# Substitutions in a minibinder against Cytophagia thioredoxin

The target was thioredoxin from Cytophagia.

Target sequence: MTPINTTPSTVLILFYQTVGIEQCAVFEQLKAQFSNQAKFIMVEVGHNPEVANSFEINTATLPTIVEINNGKETWRHMGAFETNDMIQHLAGFHGQDMMYA

Starting binder sequence: MKKEDIKEIERQMRRVIFLAKAVPDPDIGIDMLRNVFKDVKEKISDKEYLKEISKGFREIERLIRHSKVEDRYDKVEPVMDRILKLLEEADD

In silico complex, binder last:
């Protein structure tokens, strides 16, 4: 067992189009609330088609959020998202473990 | 290594290289790269191939950390190609 606690890193990548800017504002709100728990990255697919293709992002399902934990994709959400649903997702990942183990 | 497994590893490495090209923060791609190497270690038993593959993964990490964002793809791609060739040569 390694004695060094390597804190898992969570990365959320928002793939979006320029026209869907309202969802970027929601993502920025989440970033403001959870920035100490995750990195928040925004990728505009028109300017970054190779990244989008490598993540198998379909433009018909934008905006798409991809969650990566310790370098591995663990979750994705396709389509519009609501602040409360994302808060529940992020809080449930941490809060439940702390309450009961 | 099975052809399907090599294709999946290539796909994951391309995620790393294209993300490293688009996002200046090197740590995101490096964390992903380390996961890819962990999967490779589970699938290859030949220690000499693993030694050379490990060197390749460490070199990609070094290149991502120390290269300008615009140079990362051109520097990393040949090392990735070398690794993929080694994966093909390492029998399952």
């Amino acid at each position: 067992m390694t004695p060094i606690n390597t804190t898992p890193s969570t990365v959320l990548i928002l793939f979006y189009q320029t026209v869907g800017i309202e969802q970027c504002a929601v993502f920025e709100q989440l970033k403001a609330q959870f920035s100490n728990q995750a990195k928040f990255i925004m990728v505009e697919v028109g300017h970054n088609p190779e990244v989008a293709n490598s993540f198998e992002i379909n433009t018909a399902t934008l905006p798409t959020i991809v969650e990566i934990n310790n370098g591995k994709e663990t979750w994705r959400h396709m389509g519009a998202f609501e602040t409360n649903d994302m808060i529940q997702h992020l809080a449930g990942f941490h809060g439940q473990d702390m309450m009961y183990a | 290594m099975k052809k399907e497994d090599i294709k999946e590893i290539e796909r994951q490495m391309r995620r790393v290289i294209f993300l490293a090209k688009a996002v200046p923060d090197p740590d995101i791609g490096i964390d992903m790269l380390r996961n890819v190497f962990k999967d490779v270690k589970e699938k290859i038993s030949d220690k000499e191939y693993l030694k050379e593959i490990s060197k390749g993964f460490r070199e990609i990490e070094r290149l991502i950390r120390h290269s300008k964002v615009e140079d990362r793809y051109d520097k990393v791609e040949p090392v990735m190609d070398r690794i993929l060739k080694l994966l093909e040569e390492a029998d399952d």

All structures and changes in binding described here were computed, not measured.

## Trial 1: R11Y + R15A

R11Y + R15A, in the binder's first helix, was predicted to diminish binding greatly. In the starting design, R11 formed a salt bridge with target E56. R15 lay against target S54 and F55, hydrogen-bonded to the S54 backbone and paired with E73. The variant had no reliable pose, so the cost of removing each arginine could not be separated.

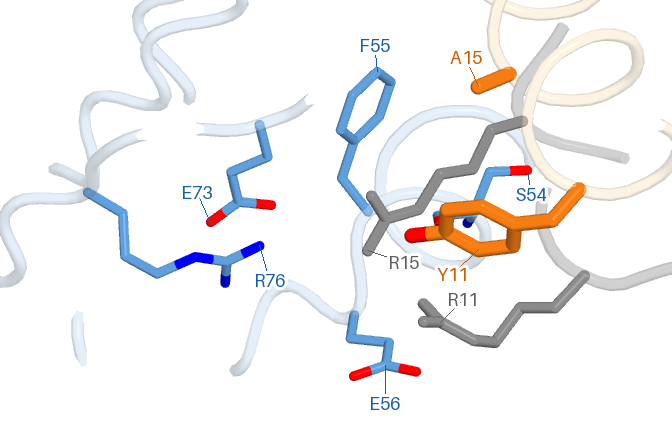
R11Y and R15A near target S54, F55, E56, E73 and R76, with old side chains gray, new ones orange and target residues blue. Throughout, dashed lines are the polar contacts of just the one model drawn; the discussion ignores those that don't recur across predictions.

## Trial 2: M32F + N35Y

Placing M32F + N35Y in the second helix was expected to reduce affinity. M32 had packed against target I68 and G71, whereas phenylalanine kept only I68. Y35 traded a hydrogen bond to the target's N70 backbone for packing on N70 and G71. Elsewhere, binder A22 gained target N48 and L19 lost I13, suggesting that the bulky rings shifted the fit.

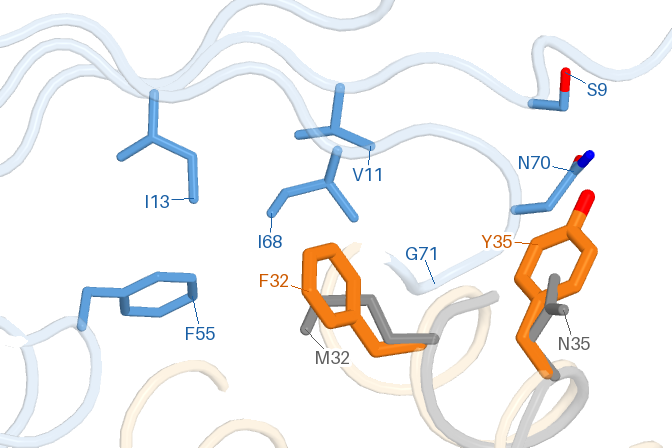
M32F and N35Y near target I68, N70 and G71, with the old binder superposed on the new pose.

## Trial 3: R15N + I28L

R15N + I28L was computed to be strongly unfavorable. N15 still hydrogen-bonded to target S54 and packed on F55, but the E73 salt bridge was gone. In the second helix, L28 kept target V11 while exchanging K39 and I41 for I13 and I68. Either the shorter side chain at 15 or the altered branching at 28 could have been responsible.

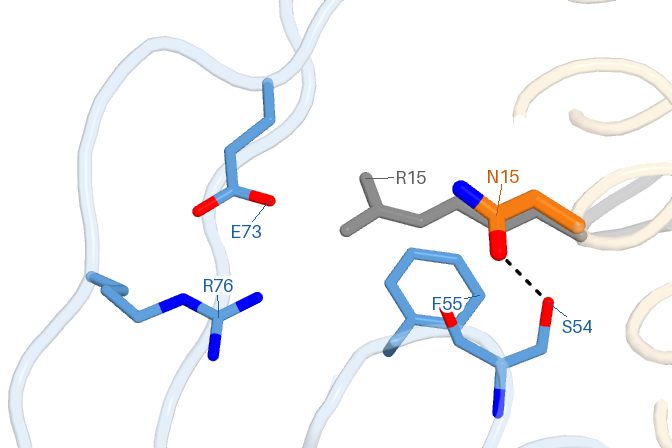
R15N beside target S54, F55, E73 and R76.

## Trial 4: R15K + F18M

With R15K + F18M, predicted binding was essentially unchanged, and the starting design remained the current lead. K15 preserved packing on target S54 and F55 without arginine's hydrogen bond or salt bridge, and no longer placed a charge near target R76. M18 covered target E50 and V51 as phenylalanine had. Retained packing may explain the tolerance, although binder L19 lost target I13.

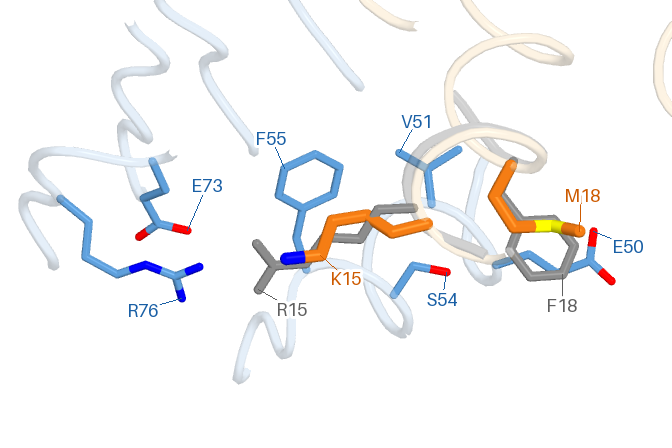
R15K and F18M with target E50, V51, S54, F55, E73 and R76.

## Trial 5: D31H + M32E

A large reduction in affinity was expected for D31H + M32E. H31 lost aspartate's hydrogen bond to target S9, and E32 only grazed V11, I68 and G71. Binder R15 also lost its hydrogen bond to the target's S54 backbone. A carboxylate is costly to strip of water, so glutamate probably suited methionine's nonpolar site poorly.

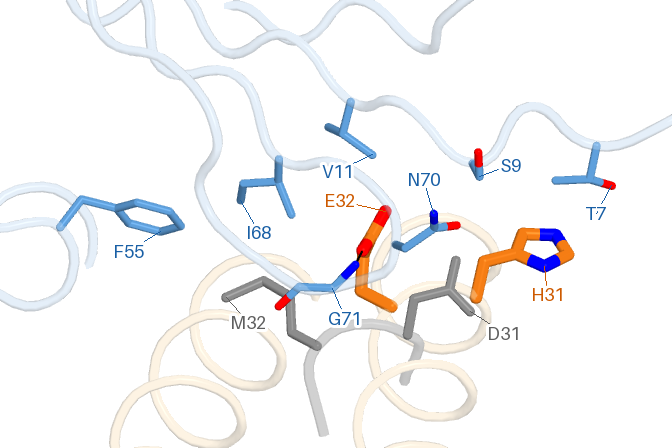
D31H and M32E near target S9, V11, I68 and G71.

## Trial 6: L19K + D31E

L19K + D31E was predicted to diminish binding sharply. L19, in the first helix, had rested on target I13, and D31 had hydrogen-bonded to S9. No dependable pose emerged for the variant. Placing a charge against a hydrophobic strand was a plausible cause, though the longer acid at 31 may have contributed.

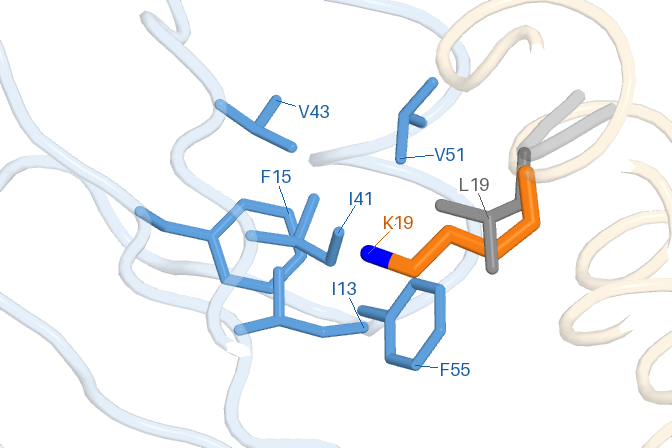
L19K near target I13, V51 and F55, with the variant superposed on the earlier design's pose.

## Trial 7: A22I + D39Q

A22I + D39Q was predicted to boost binding and became the current lead. At the end of the first helix, alanine had brushed target N48 and V51, and isoleucine added a similarly light touch on V43. Binder position 39 made no stable target contact before or after, and N35 lost its hydrogen bond to target N70. Extra nonpolar surface at 22 may have helped, but the contacts did not clearly explain the gain.

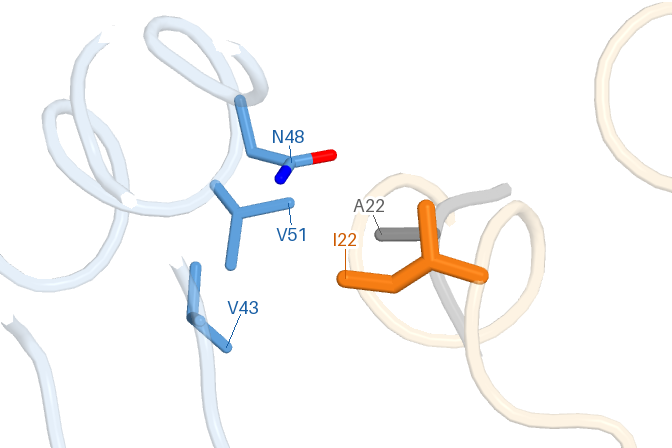
A22I beside target V43, N48 and V51.

## Trial 8: R14D + R15V

Against the new lead, R14D + R15V was computed to be highly unfavorable. R14 had only skimmed target S54, while R15 packed on S54 and F55 and, in this lead, paired with both E56 and E73. The variant could not be placed with confidence. Valine probably lacked the necessary reach, and the added aspartate may have been repelled by the target's acidic residues.

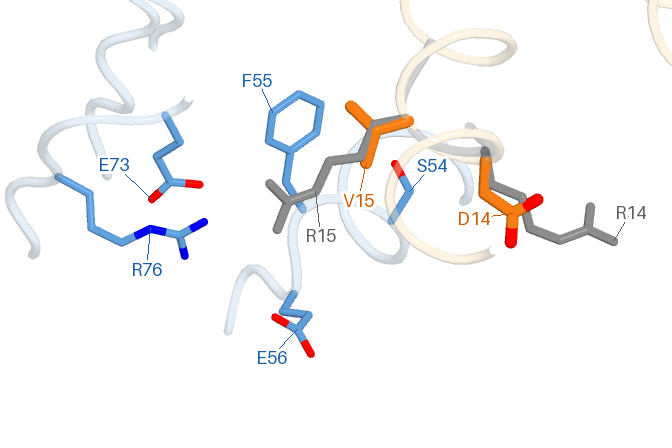
R14D and R15V near target S54, F55, E56 and E73, with the variant superposed on the earlier design's pose.

## Trial 9: L19S + D27L

L19S + D27L was expected to reduce affinity substantially. In the current lead, L19 packed against target I13, V51 and F55, whereas serine barely reached F55. Position 27 merely exchanged a glancing contact with target K39 for one with T7. Binder M32 also lost target I68. The small polar serine likely left a hydrophobic patch uncovered.

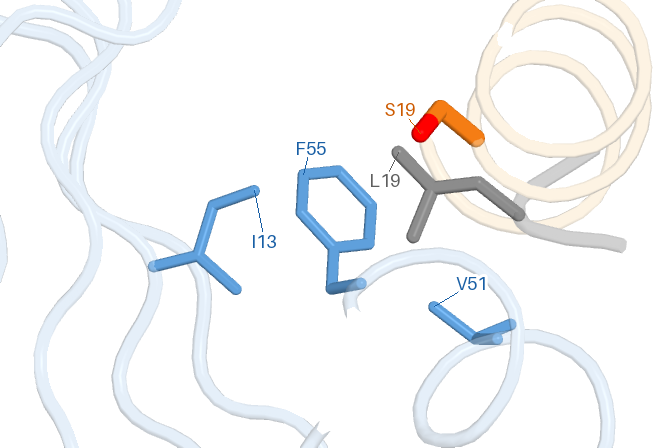
L19S with target I13, V51 and F55.

## Trial 10: L19T + I28S

Predicted binding was greatly diminished by L19T + I28S. T19 retained only a faint contact with target F55. I28 had spanned target V11, K39 and I41, but serine scarcely touched V11. Gains elsewhere, including binder F18 on target S54 and I22 on I41, apparently could not offset making both hydrophobic positions smaller and polar.

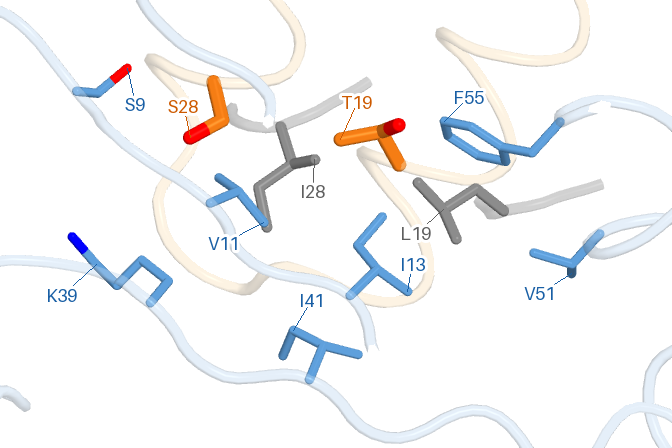
L19T and I28S facing target V11, I13, K39, I41, V51 and F55.

## Trial 11: M32I + L84F

M32I + L84F was expected to enhance affinity, and both substitutions joined A22I + D39Q in the current lead. I32 packed on target I68 and G71, just as methionine had. Position 84, in the fourth helix, had no lasting target contact with either side chain. The contacts left the gain unexplained; a less flexible side chain at 32 or altered packing within the binder were possibilities.

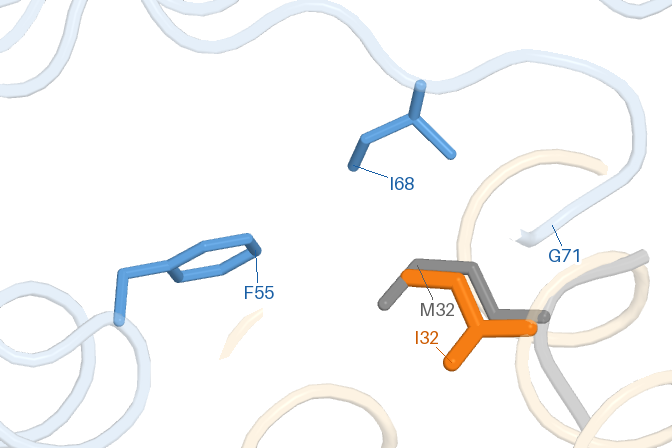
M32I near target F55, I68 and G71.

## Trial 12: L19K + I22V

L19K + I22V was computed to be very unfavorable, and no credible pose was found. In the current lead, L19 occupied the patch formed by target I13, V51 and F55, and I22 packed on N48 and V51. Lysine at 19 had now accompanied loss of the pose alongside different substitutions, making its charge a likelier cause than the modest shortening at 22.

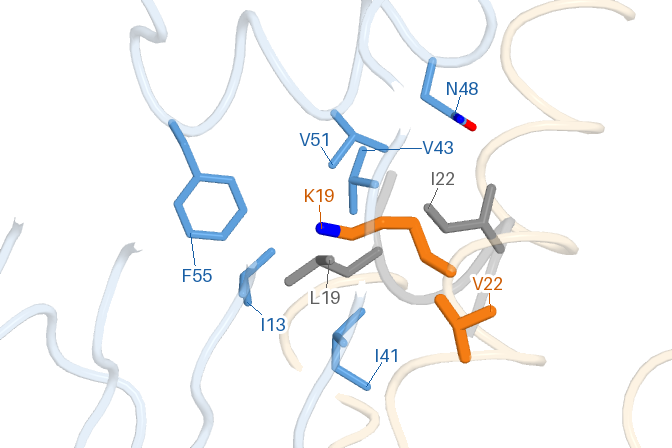
L19K and I22V near target I13, N48, V51 and F55.

## Trial 13: L19F + I22R

For L19F + I22R, a large drop in affinity was predicted. F19 kept target I13 but left V51 and F55 for V11, I41 and I68. R22 replaced packing on target N48 and V51 with a hydrogen bond to N48. Binder R15 lost its bridge to target E73, and F18 moved from E50 to V43. These larger side chains seemed to displace the first helix, and the new contacts did not compensate.

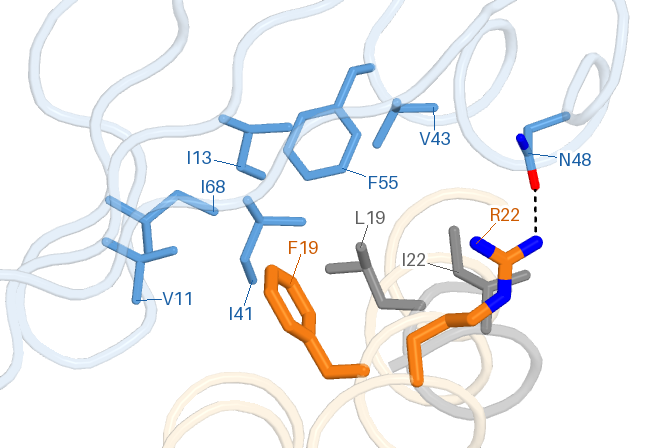
L19F and I22R among target V11, I13, I41, N48, F55 and I68.

## Trial 14: R15Q + L19V

R15Q + L19V was computed to be about neutral and was not carried forward. Q15 retained packing on target S54 and F55 and the S54 backbone hydrogen bond, while shedding both the attraction to E73 and the repulsion from R76. V19 kept only target F55, and binder I32 lost I68. Since valine is similar in size to threonine, nonpolar character at 19 may have mattered more than full coverage of the patch.

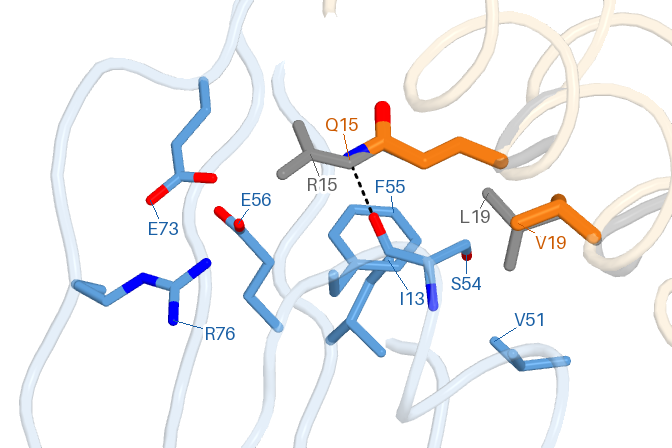
R15Q and L19V with target I13, V51, S54, F55, E73 and R76.

## Trial 15: L19S + I22L

L19S + I22L was predicted to diminish binding markedly. L22 kept target N48 and V51 and added V43, but S19 again made only slight contact with F55, and binder I32 lost I68. The resemblance to trial 9 suggested that serine at 19 was the liability, and that broader packing at 22 could not make up for it.

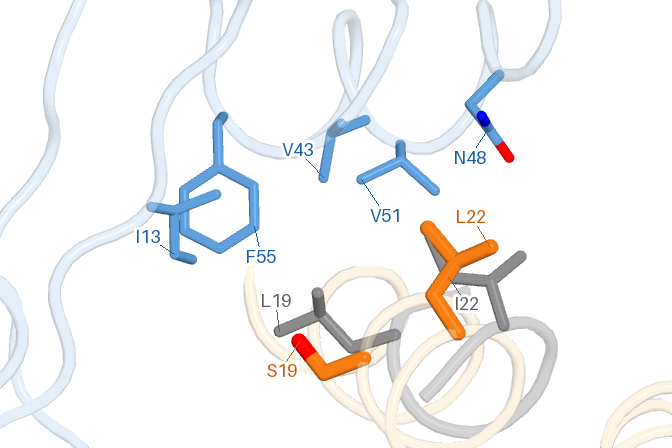
L19S and I22L near target I13, V43, N48, V51 and F55.

## Trial 16: R15N + I44V

Affinity was expected to fall with R15N + I44V. N15 packed on target S54 and F55 and hydrogen-bonded to S54 and the F55 backbone, but lacked the E73 bridge. Binder F18 gained target S54, and N35 gained K72. Loop position 44 had no persistent target contact in either form, which pointed tentatively to asparagine. Its shortness was a likelier problem than the lost bridge, which the tolerated lysine and glutamine variants also lacked.

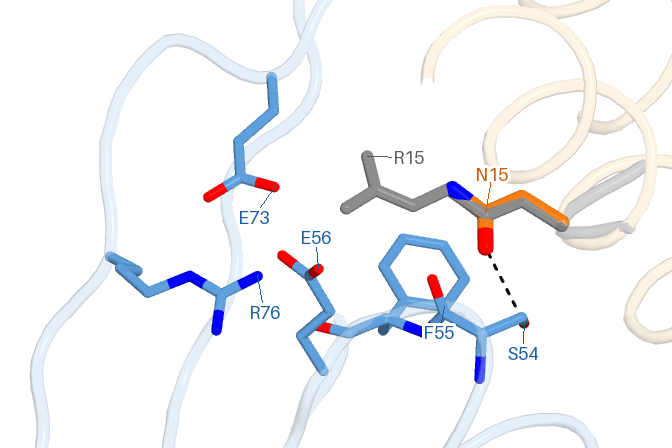
R15N beside target S54, F55, E56, E73 and R76.

## Trial 17: R15H + D31L

R15H + D31L was computed to be strongly unfavorable. H15 kept the packing on target S54 and F55 and the backbone hydrogen bond, but not the E73 bridge. L31 packed on target S9, where aspartate had lightly touched S9, N70 and G71. Binder R11 lost both its packing and its salt bridge with target E56. That loss may have contributed, but neither substitution could be singled out.

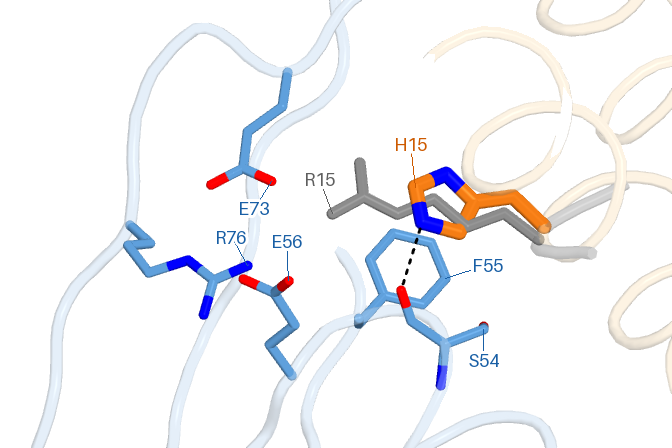
R15H beside target S54, F55, E56, E73 and R76.

## The final design and the target's preferences

The best design carried A22I + M32I + D39Q + L84F. It had a confidently modelled interface and was predicted to bind far better than the starting design.

Final binder sequence: MKKEDIKEIERQMRRVIFLAKIVPDPDIGIDILRNVFKQVKEKISDKEYLKEISKGFREIERLIRHSKVEDRYDKVEPVMDRIFKLLEEADD

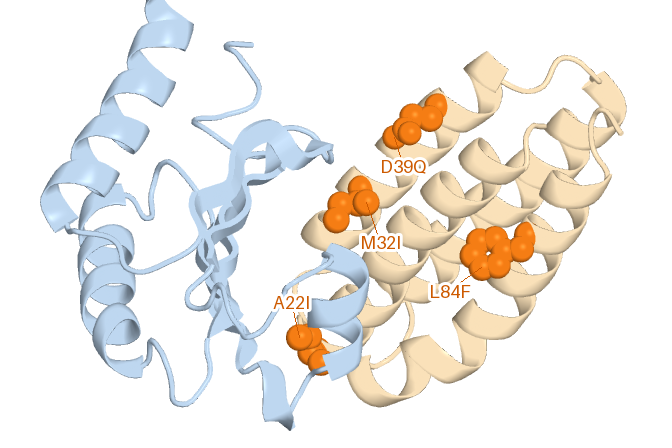
The final complex, with the target pale blue, the binder pale orange and side chains that differ from the start as orange spheres.

Substitutions were always tested in pairs, so preferences at single positions remain inferences. The predictions favored a hydrophobic center built from medium-sized aliphatic side chains. Binder L19 covered target I13, V51 and F55, with valine tolerated in its place. I22 lay on target N48 and V51, I28 on V11, K39 and I41, and I32 on I68 and G71. Beside them, binder F18, for which methionine was tolerated, covered target E50 and V51, and V23 met I41.

At the rim, the predictions favored a long, flexible polar side chain at binder position 15, lying across target S54 and F55. Arginine, lysine or glutamine served, so the E73 bridge appeared dispensable. The final design also retained salt bridges from binder R11 to target E56 and from binder D25 to target K39.

The predictions argued against variants with charged or small polar residues at binder positions 19, 28 and 32, aromatic rings at 19 or 32, arginine at 22, and short or rigid side chains at 15. Every variant that replaced D31 also fared poorly, although its partner substitution could have been the cause.